User: The target is a PqqD family protein from Streptomyces: MPAEVHGRAVPRHGLEVRIRSSEGAILLARYDQAYELPEVAAFIWRRIDGTDRVEDIARAVAERYGIDAGTALTDTAEMLAWLLDEELIRLGD

The starting binder is a nanobody: QVQLVESGGGMVQPGGSLRLSCAASGFTVSSYHMSWVRRAPGKGPEWVSTITSPFNILNYADSVKGRFTISRDNAKNTLYLQMNSLKPEDTALYYCAARERGESGDHWGQGTQVTVSS

Here is the predicted structure of the unmutated complex.
Amino acid sequence: MPAEVHGRAVPRHGLEVRIRSSEGAILLARYDQAYELPEVAAFIWRRIDGTDRVEDIARAVAERYGIDAGTALTDTAEMLAWLLDEELIRLGD
Amino acid sequence: QVQLVESGGGMVQPGGSLRLSCAASGFTVSSYHMSWVRRAPGKGPEWVSTITSPFNILNYADSVKGRFTISRDNAKNTLYLQMNSLKPEDTALYYCAARERGESGDHWGQGTQVTVSS
Repeated sequence: MPAEVHGRAVPRHGLEVRIRSSEGAILLARYDQAYELPEVAAFIWRRIDGTDRVEDIARAVAERYGIDAGTALTDTAEMLAWLLDEELIRLGD
Repeated sequence: QVQLVESGGGMVQPGGSLRLSCAASGFTVSSYHMSWVRRAPGKGPEWVSTITSPFNILNYADSVKGRFTISRDNAKNTLYLQMNSLKPEDTALYYCAARERGESGDHWGQGTQVTVSS
């Protein structure tokens, strides 16, 4: 079973992640992989600061994009779980 | 019943382009992480690219970055791989794969052959 990302978890950007911004998108690189984060994913990425909880980030998504709060939490947590598996983020203690 | 059917492969000269399609039925491509994986002659599977759900993060192997573009058309329930500046090293059987978070078995297509040679 893949790891779950809980609403109370505090994400931070991963080590050794190279970041570049371009026209509202974010480009990441790590090892031999490249990632492009379009608008909504870029919005979430920018709010990963080692302080906000997953639930705080999801609330911002719901408010910014007019998404049901429960859906925003589920979708944000799923994206963050994927980023965690890719080692693009870390979860705080 | 879940099915993935790849098409668009063929023979092309180096520097050429092809667009692969993966038509899905039995599920919605926008709800899954969708990937392209290739298998060159005599080699094991090599991951090429992924587009994630729900927020469409695009992920590429370094060997194809800048040359290949993954996308999907939700109205047609179809995943695409636009391949430009093709090289002989890109010769392979290309598979479409669908992955749901937390699931063990991926869904796979039968593959479409891409051959790049002079």

How does it sit on the target?

Model: All structures and binding outcomes here are computer predictions, not measurements. Numbering is sequential along each chain, with no antibody scheme.

CDR2 supplies most of the contact. Binder F55 lies against target V40, A41, I44, D75 and M79, and binder I57 against target L37, A41, M79, W82 and L83. Binder L58, Y60 and D62 form backbone hydrogen bonds with target E36, A34 and D32, respectively. Binder N59 hydrogen-bonds to target Q33 and the A34 backbone while resting against Y35 and W82. Binder H33 and T52 also meet target W82, and R101 in CDR3 touches target E78.

User: Taking this as the parent sequence, would the I57L+N59H+R101F variant outcompete it?

Model: No, it is predicted to lose by a wide margin. No reliable pose emerges. The hydrophobic fit of binder I57, the hydrogen bonds of N59 and the contact of R101 are all at stake, so no single substitution can be blamed.

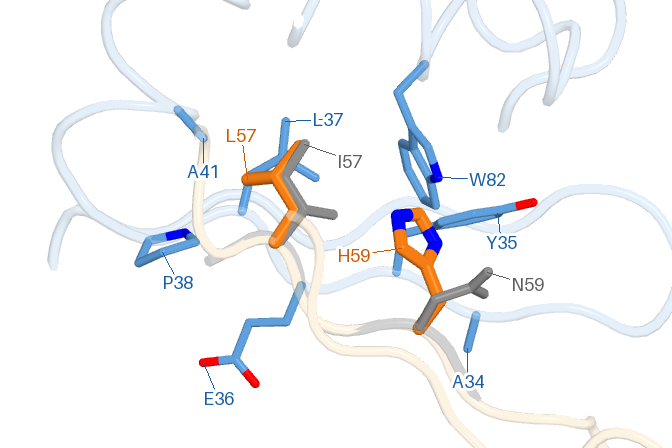
I57L+N59H is laid onto the earlier pose near target Y35, L37 and W82, with old side chains gray, new ones orange and target residues blue. Throughout, dashed lines are the polar contacts of just the one model drawn; the discussion ignores those that don't recur across predictions.

User: Would S31D+N56G+D106Y disrupt binding?

Model: No, predicted binding looks undisturbed. Binder positions 31 and 106 have no stable contact before or after, and G56 only grazes target E36 and P38, as N56 does. Binder F55 loses contact with target A41. The parent sequence stays.

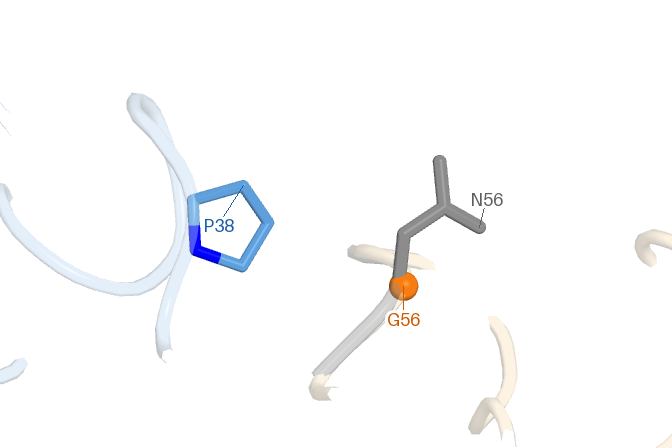
N56G is shown beside target P38.

User: Is binding lower or higher after F55W?

Model: Lower, in the prediction. Tryptophan keeps target V40, I44, D75 and M79, loses A41 and reaches V61 and T76. The larger ring may fit less comfortably between these helices, despite its longer reach.

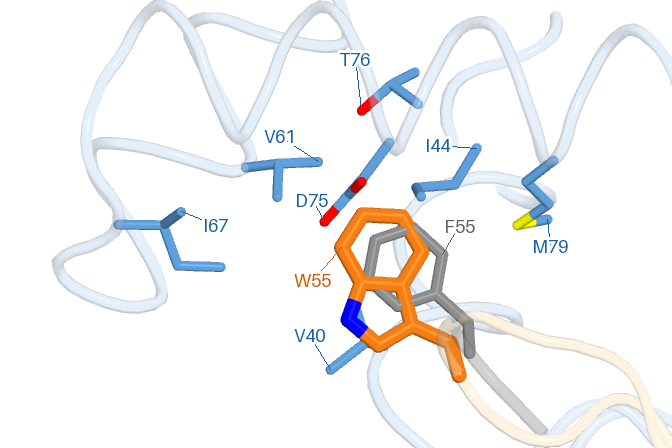
F55W is shown among target V40, I44, V61, T76 and M79.

User: Is the T52M variant an improvement over the parent sequence?

Model: No, it is a predicted step backward. Methionine keeps threonine's contact with target W82 and adds M79, but binder N59 no longer rests on that tryptophan. The longer side chain may disturb its neighbors' packing.

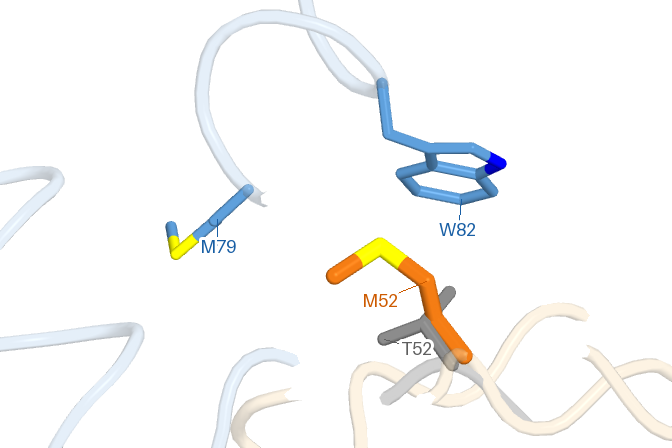
T52M appears with target M79 and W82.

User: Would S31N+N56G+D106Y outcompete the parent sequence?

Model: Plausibly not; they look evenly matched in the model. Like aspartate, asparagine at binder position 31 finds no lasting partner. Neither does Y106, and position 56 still just brushes target E36 and P38. Nothing is carried forward.

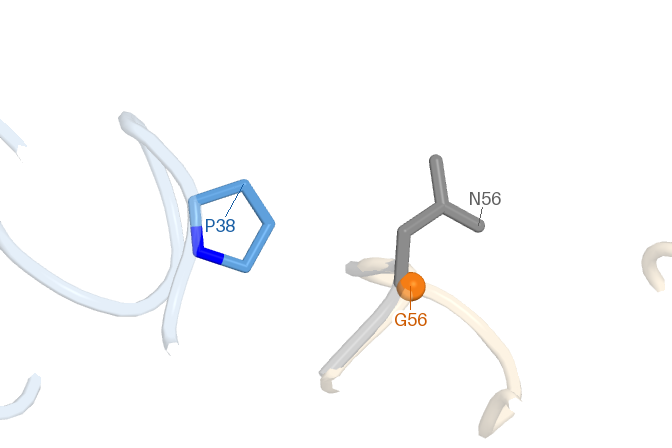
N56G is drawn next to target P38.

User: Would F55N disrupt binding?

Model: Yes, binding is predicted to be severely disrupted, with no dependable pose. A small polar amide probably cannot replace the phenyl ring against the hydrophobic target residues V40, I44 and M79.

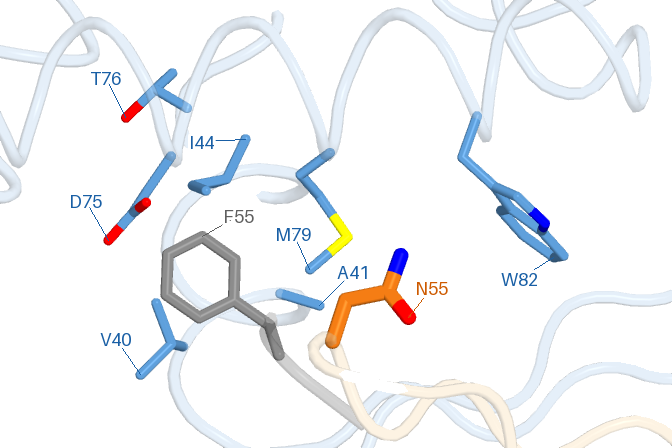
F55N is shown with target V40, A41, I44 and M79.

User: Is binding lower or higher after E103S?

Model: Neither; it is computed to be essentially the same. Neither side chain holds a contact with the target. The backbone hydrogen bond between binder D62 and target D32 drops out at no evident cost, and the parent sequence stays.

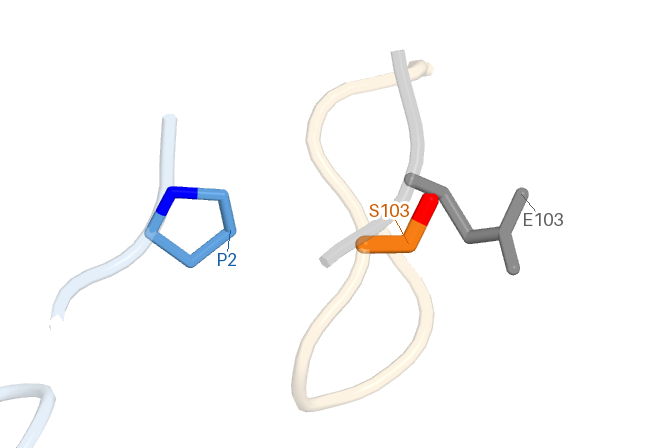
E103S appears with target P2.

User: Does F55W+I57R+N59I improve on the parent sequence?

Model: No, it is a large predicted step backward, and the pose is uncertain. F55W is unfavorable alone. In addition, arginine brings charge to the hydrophobic patch around target L37 and M79, and isoleucine cannot make the side-chain hydrogen bonds of binder N59. Each could contribute.

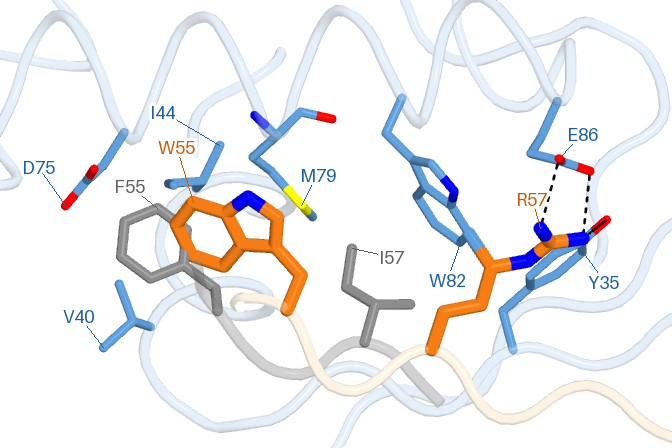
F55W+I57R is shown with target Y35, V40, I44, M79 and W82.

User: Would S31D+E103S+D106Y outcompete the parent sequence?

Model: Yes, it is predicted to, and it becomes the new parent sequence. The substituted residues' contacts do not explain why: none has a stable one before, and afterward only binder S103 grazes target P2. Binder R101 now forms salt bridges with target D75 and E78, so CDR3 may settle differently, but no substitution can take sole credit.

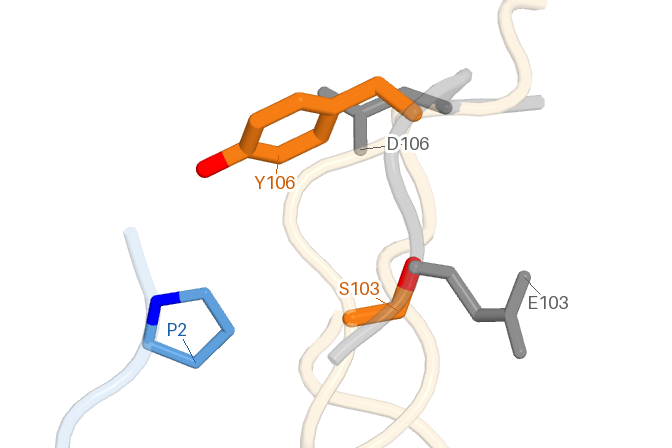
E103S+D106Y is drawn with target P2.

User: Would I57K+N59L+R101H disrupt this new parent's binding?

Model: Yes, predicted binding suffers badly, and the binder cannot be placed reliably. Lysine offers a charge where binder I57 meets hydrophobic target residues, leucine lacks the amide of N59, and histidine is a poor stand-in for R101 in salt bridges. Their separate effects are unknown.

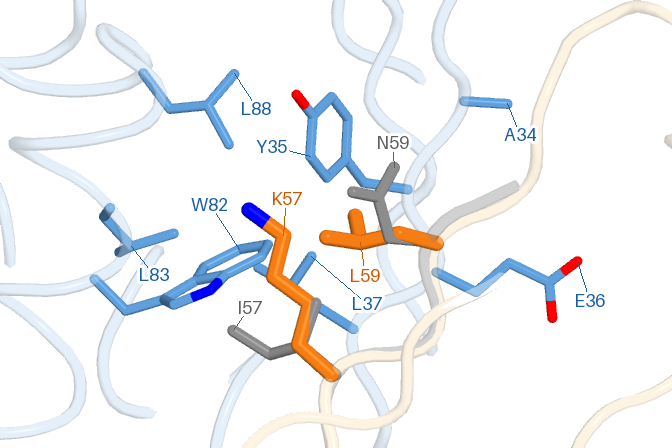
I57K+N59L is laid onto the earlier pose near target A34, Y35, L37 and W82.

User: Is binding lower or higher after I57D?

Model: Much lower, by prediction. Isoleucine lies against target L37, A41, M79 and W82. With aspartate the binder adopts a different pose, where D57 forms salt bridges with target R12 and R90 and a hydrogen bond to the L91 backbone. The original hydrophobic patch probably rejects a carboxylate, and the new contacts do not appear to compensate.

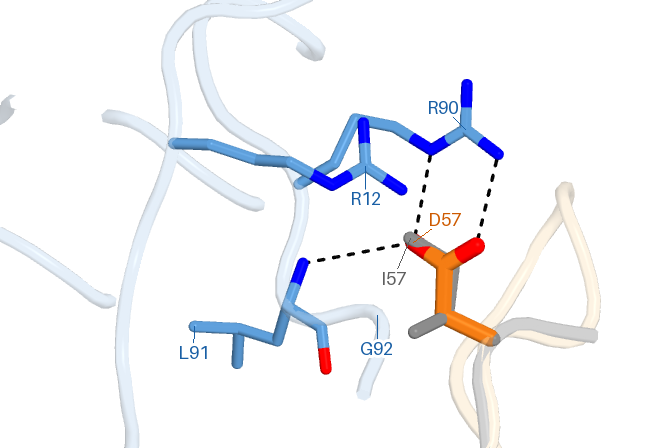
I57D is shown near target R12, R90 and L91, with the old binder laid onto the new pose.

User: Is F55G+N56G+S103D an improvement over the parent sequence?

Model: No, the model puts it far behind, without a trustworthy pose. Losing the ring that covers target V40, I44 and M79 is a likely cause, given F55N. Adjacent glycines may also loosen CDR2, and the role of S103D is unresolved.

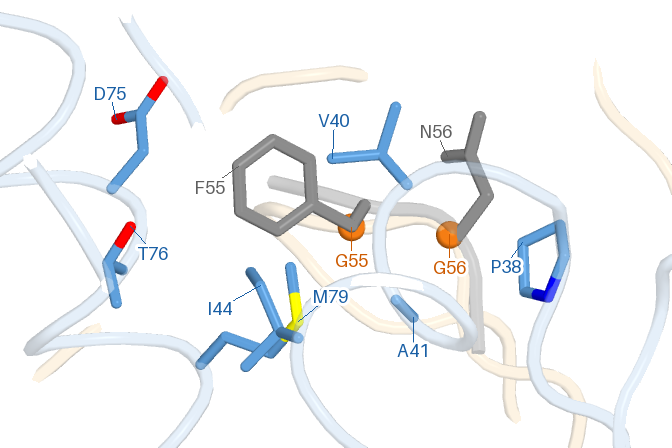
F55G+N56G appears with target P38, V40, I44 and M79.

User: Would N56G alone outcompete the parent sequence?

Model: No, it is expected to lose. Position 56 still skims target E36 and P38, but binder F55 loses target A41, and binder R101 loses its salt bridge to target E78. Earlier variants containing N56G come out level with the starting design, so any cost of glycine's flexibility seems to depend on the surrounding sequence.

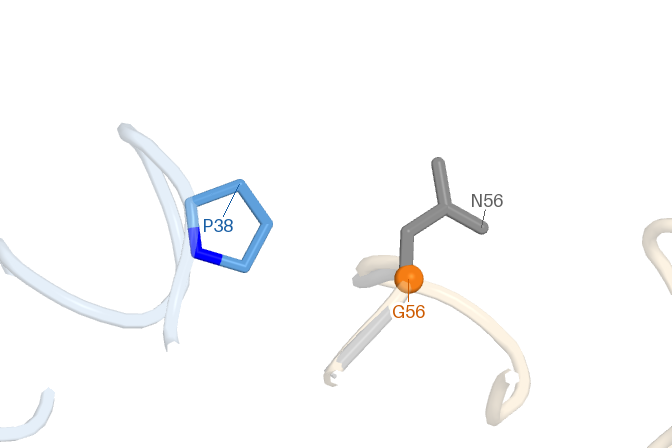
N56G is shown near target P38.

User: Would T52P+N56G+S103G disrupt binding?

Model: Yes, heavy disruption is predicted, with no clear pose. Proline may distort the backbone where binder T52 meets target W82, while the glycines may loosen loops that lightly touch target P38 and P2. The variant does not separate these possibilities.

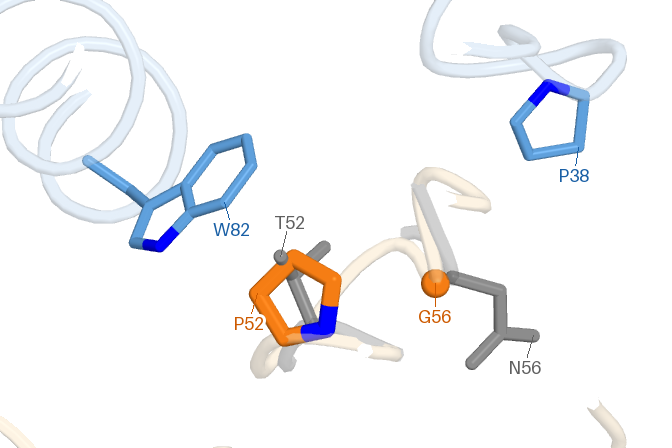
T52P+N56G is drawn with target P38 and W82.

User: Is binding lower or higher after P54A+F55V+N59R?

Model: Far lower, as computed, and no convincing pose remains. Alanine removes the rigid proline against target D75, valine offers less hydrophobic surface than binder F55, and arginine may be too long to bond with target Q33 and A34. Any of these could matter.

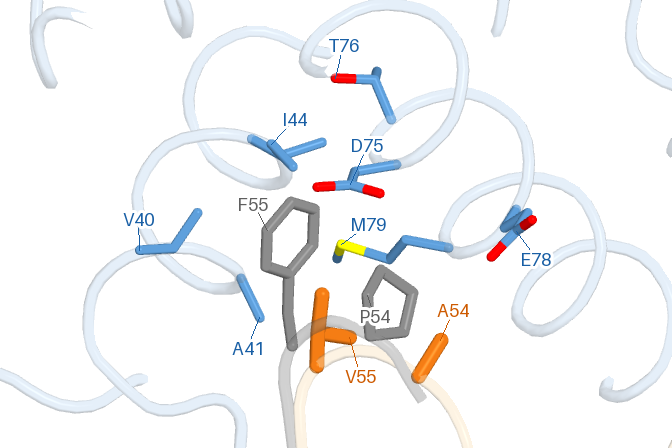
P54A+F55V appears among target V40, I44, D75 and M79.

User: Is R99Y an improvement over the parent sequence?

Model: No, it is modelled as a step backward. Binder R99 only grazes target W82, and tyrosine makes no lasting contact. Binder R101 also loses its salt bridge to target D75, which suggests that R99 helps position CDR3. Its positive charge may suit this acidic helix too.

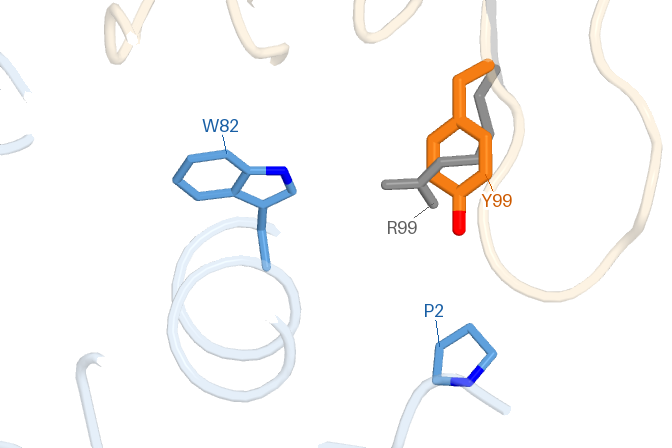
R99Y is shown with target P2 and W82.

User: Would T52R+I57Y+S104I outcompete the parent sequence?

Model: No, it is predicted to lose heavily, with its pose unresolved. Binder T52 and I57 both lie against target W82, so larger replacements may crowd that site. Binder S104 only brushes target P2, though its substitution may still contribute.

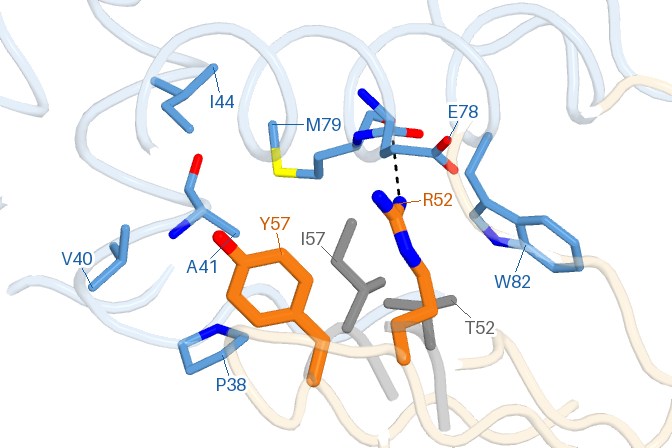
T52R+I57Y is drawn with target A41, E78, M79 and W82.

User: Would N56V disrupt binding?

Model: No, it enhances predicted binding and is carried forward. Where asparagine merely skims target E36 and P38, valine sits against P38, plausibly a better match for that nonpolar ring. Binder H33 gains packing and a hydrogen bond with target E78, and binder T50 reaches target W82. In exchange, binder W47 leaves target Q33, and binder F55 and I57 leave target A41, so the gain may partly reflect a wider adjustment.

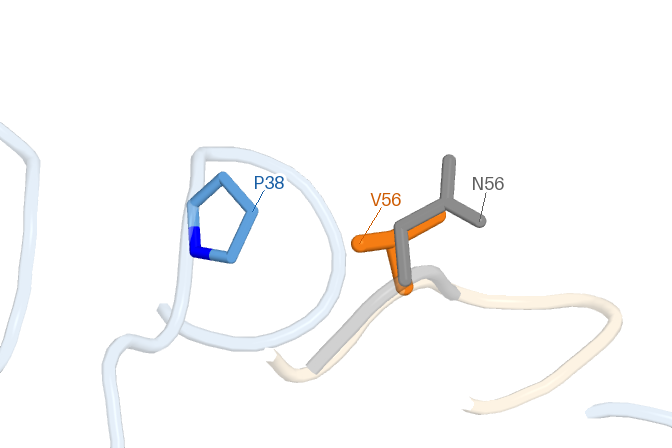
N56V is shown beside target P38.

User: Which design is best overall?

Model: The S31D+N56V+E103S+D106Y variant, which is predicted to bind far better than the starting design and has a confidently modelled interface. Its sequence is: QVQLVESGGGMVQPGGSLRLSCAASGFTVSDYHMSWVRRAPGKGPEWVSTITSPFVILNYADSVKGRFTISRDNAKNTLYLQMNSLKPEDTALYYCAARERGSSGYHWGQGTQVTVSS

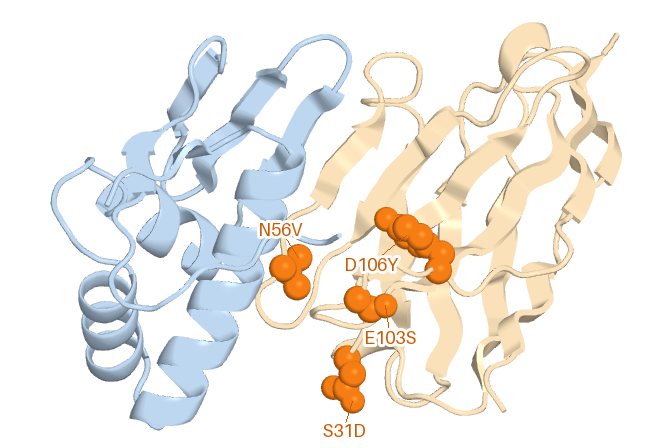
The whole final complex shows the target in pale blue and the binder in pale orange, with S31D+N56V+E103S+D106Y as orange spheres.

User: What does this target want from a binder?

Model: The predictions favor a hydrophobic CDR2 with closely fitted side chains: phenylalanine at 55 against target V40, I44 and M79, valine at 56 against target P38, and isoleucine at 57 against target L37, M79 and W82. Beside that tryptophan, binder position 52 does better with compact threonine than with methionine. Binder L58 and Y60 pair with the target strand through their backbones, and N59 adds hydrogen bonds, although no variant changes it alone.

Along the target's acidic helix, the favored design offers positive or polar partners: binder R101 for target D75, binder R99 for target D85, and binder H33 for target E78. S31D+E103S+D106Y is favored as a set, for unclear reasons.

The predictions argue against tryptophan or a small polar residue at binder position 55, charge at 57 (most clearly aspartate), extra bulk at 52 and tyrosine at 99. Glycine at 56 is neutral at best.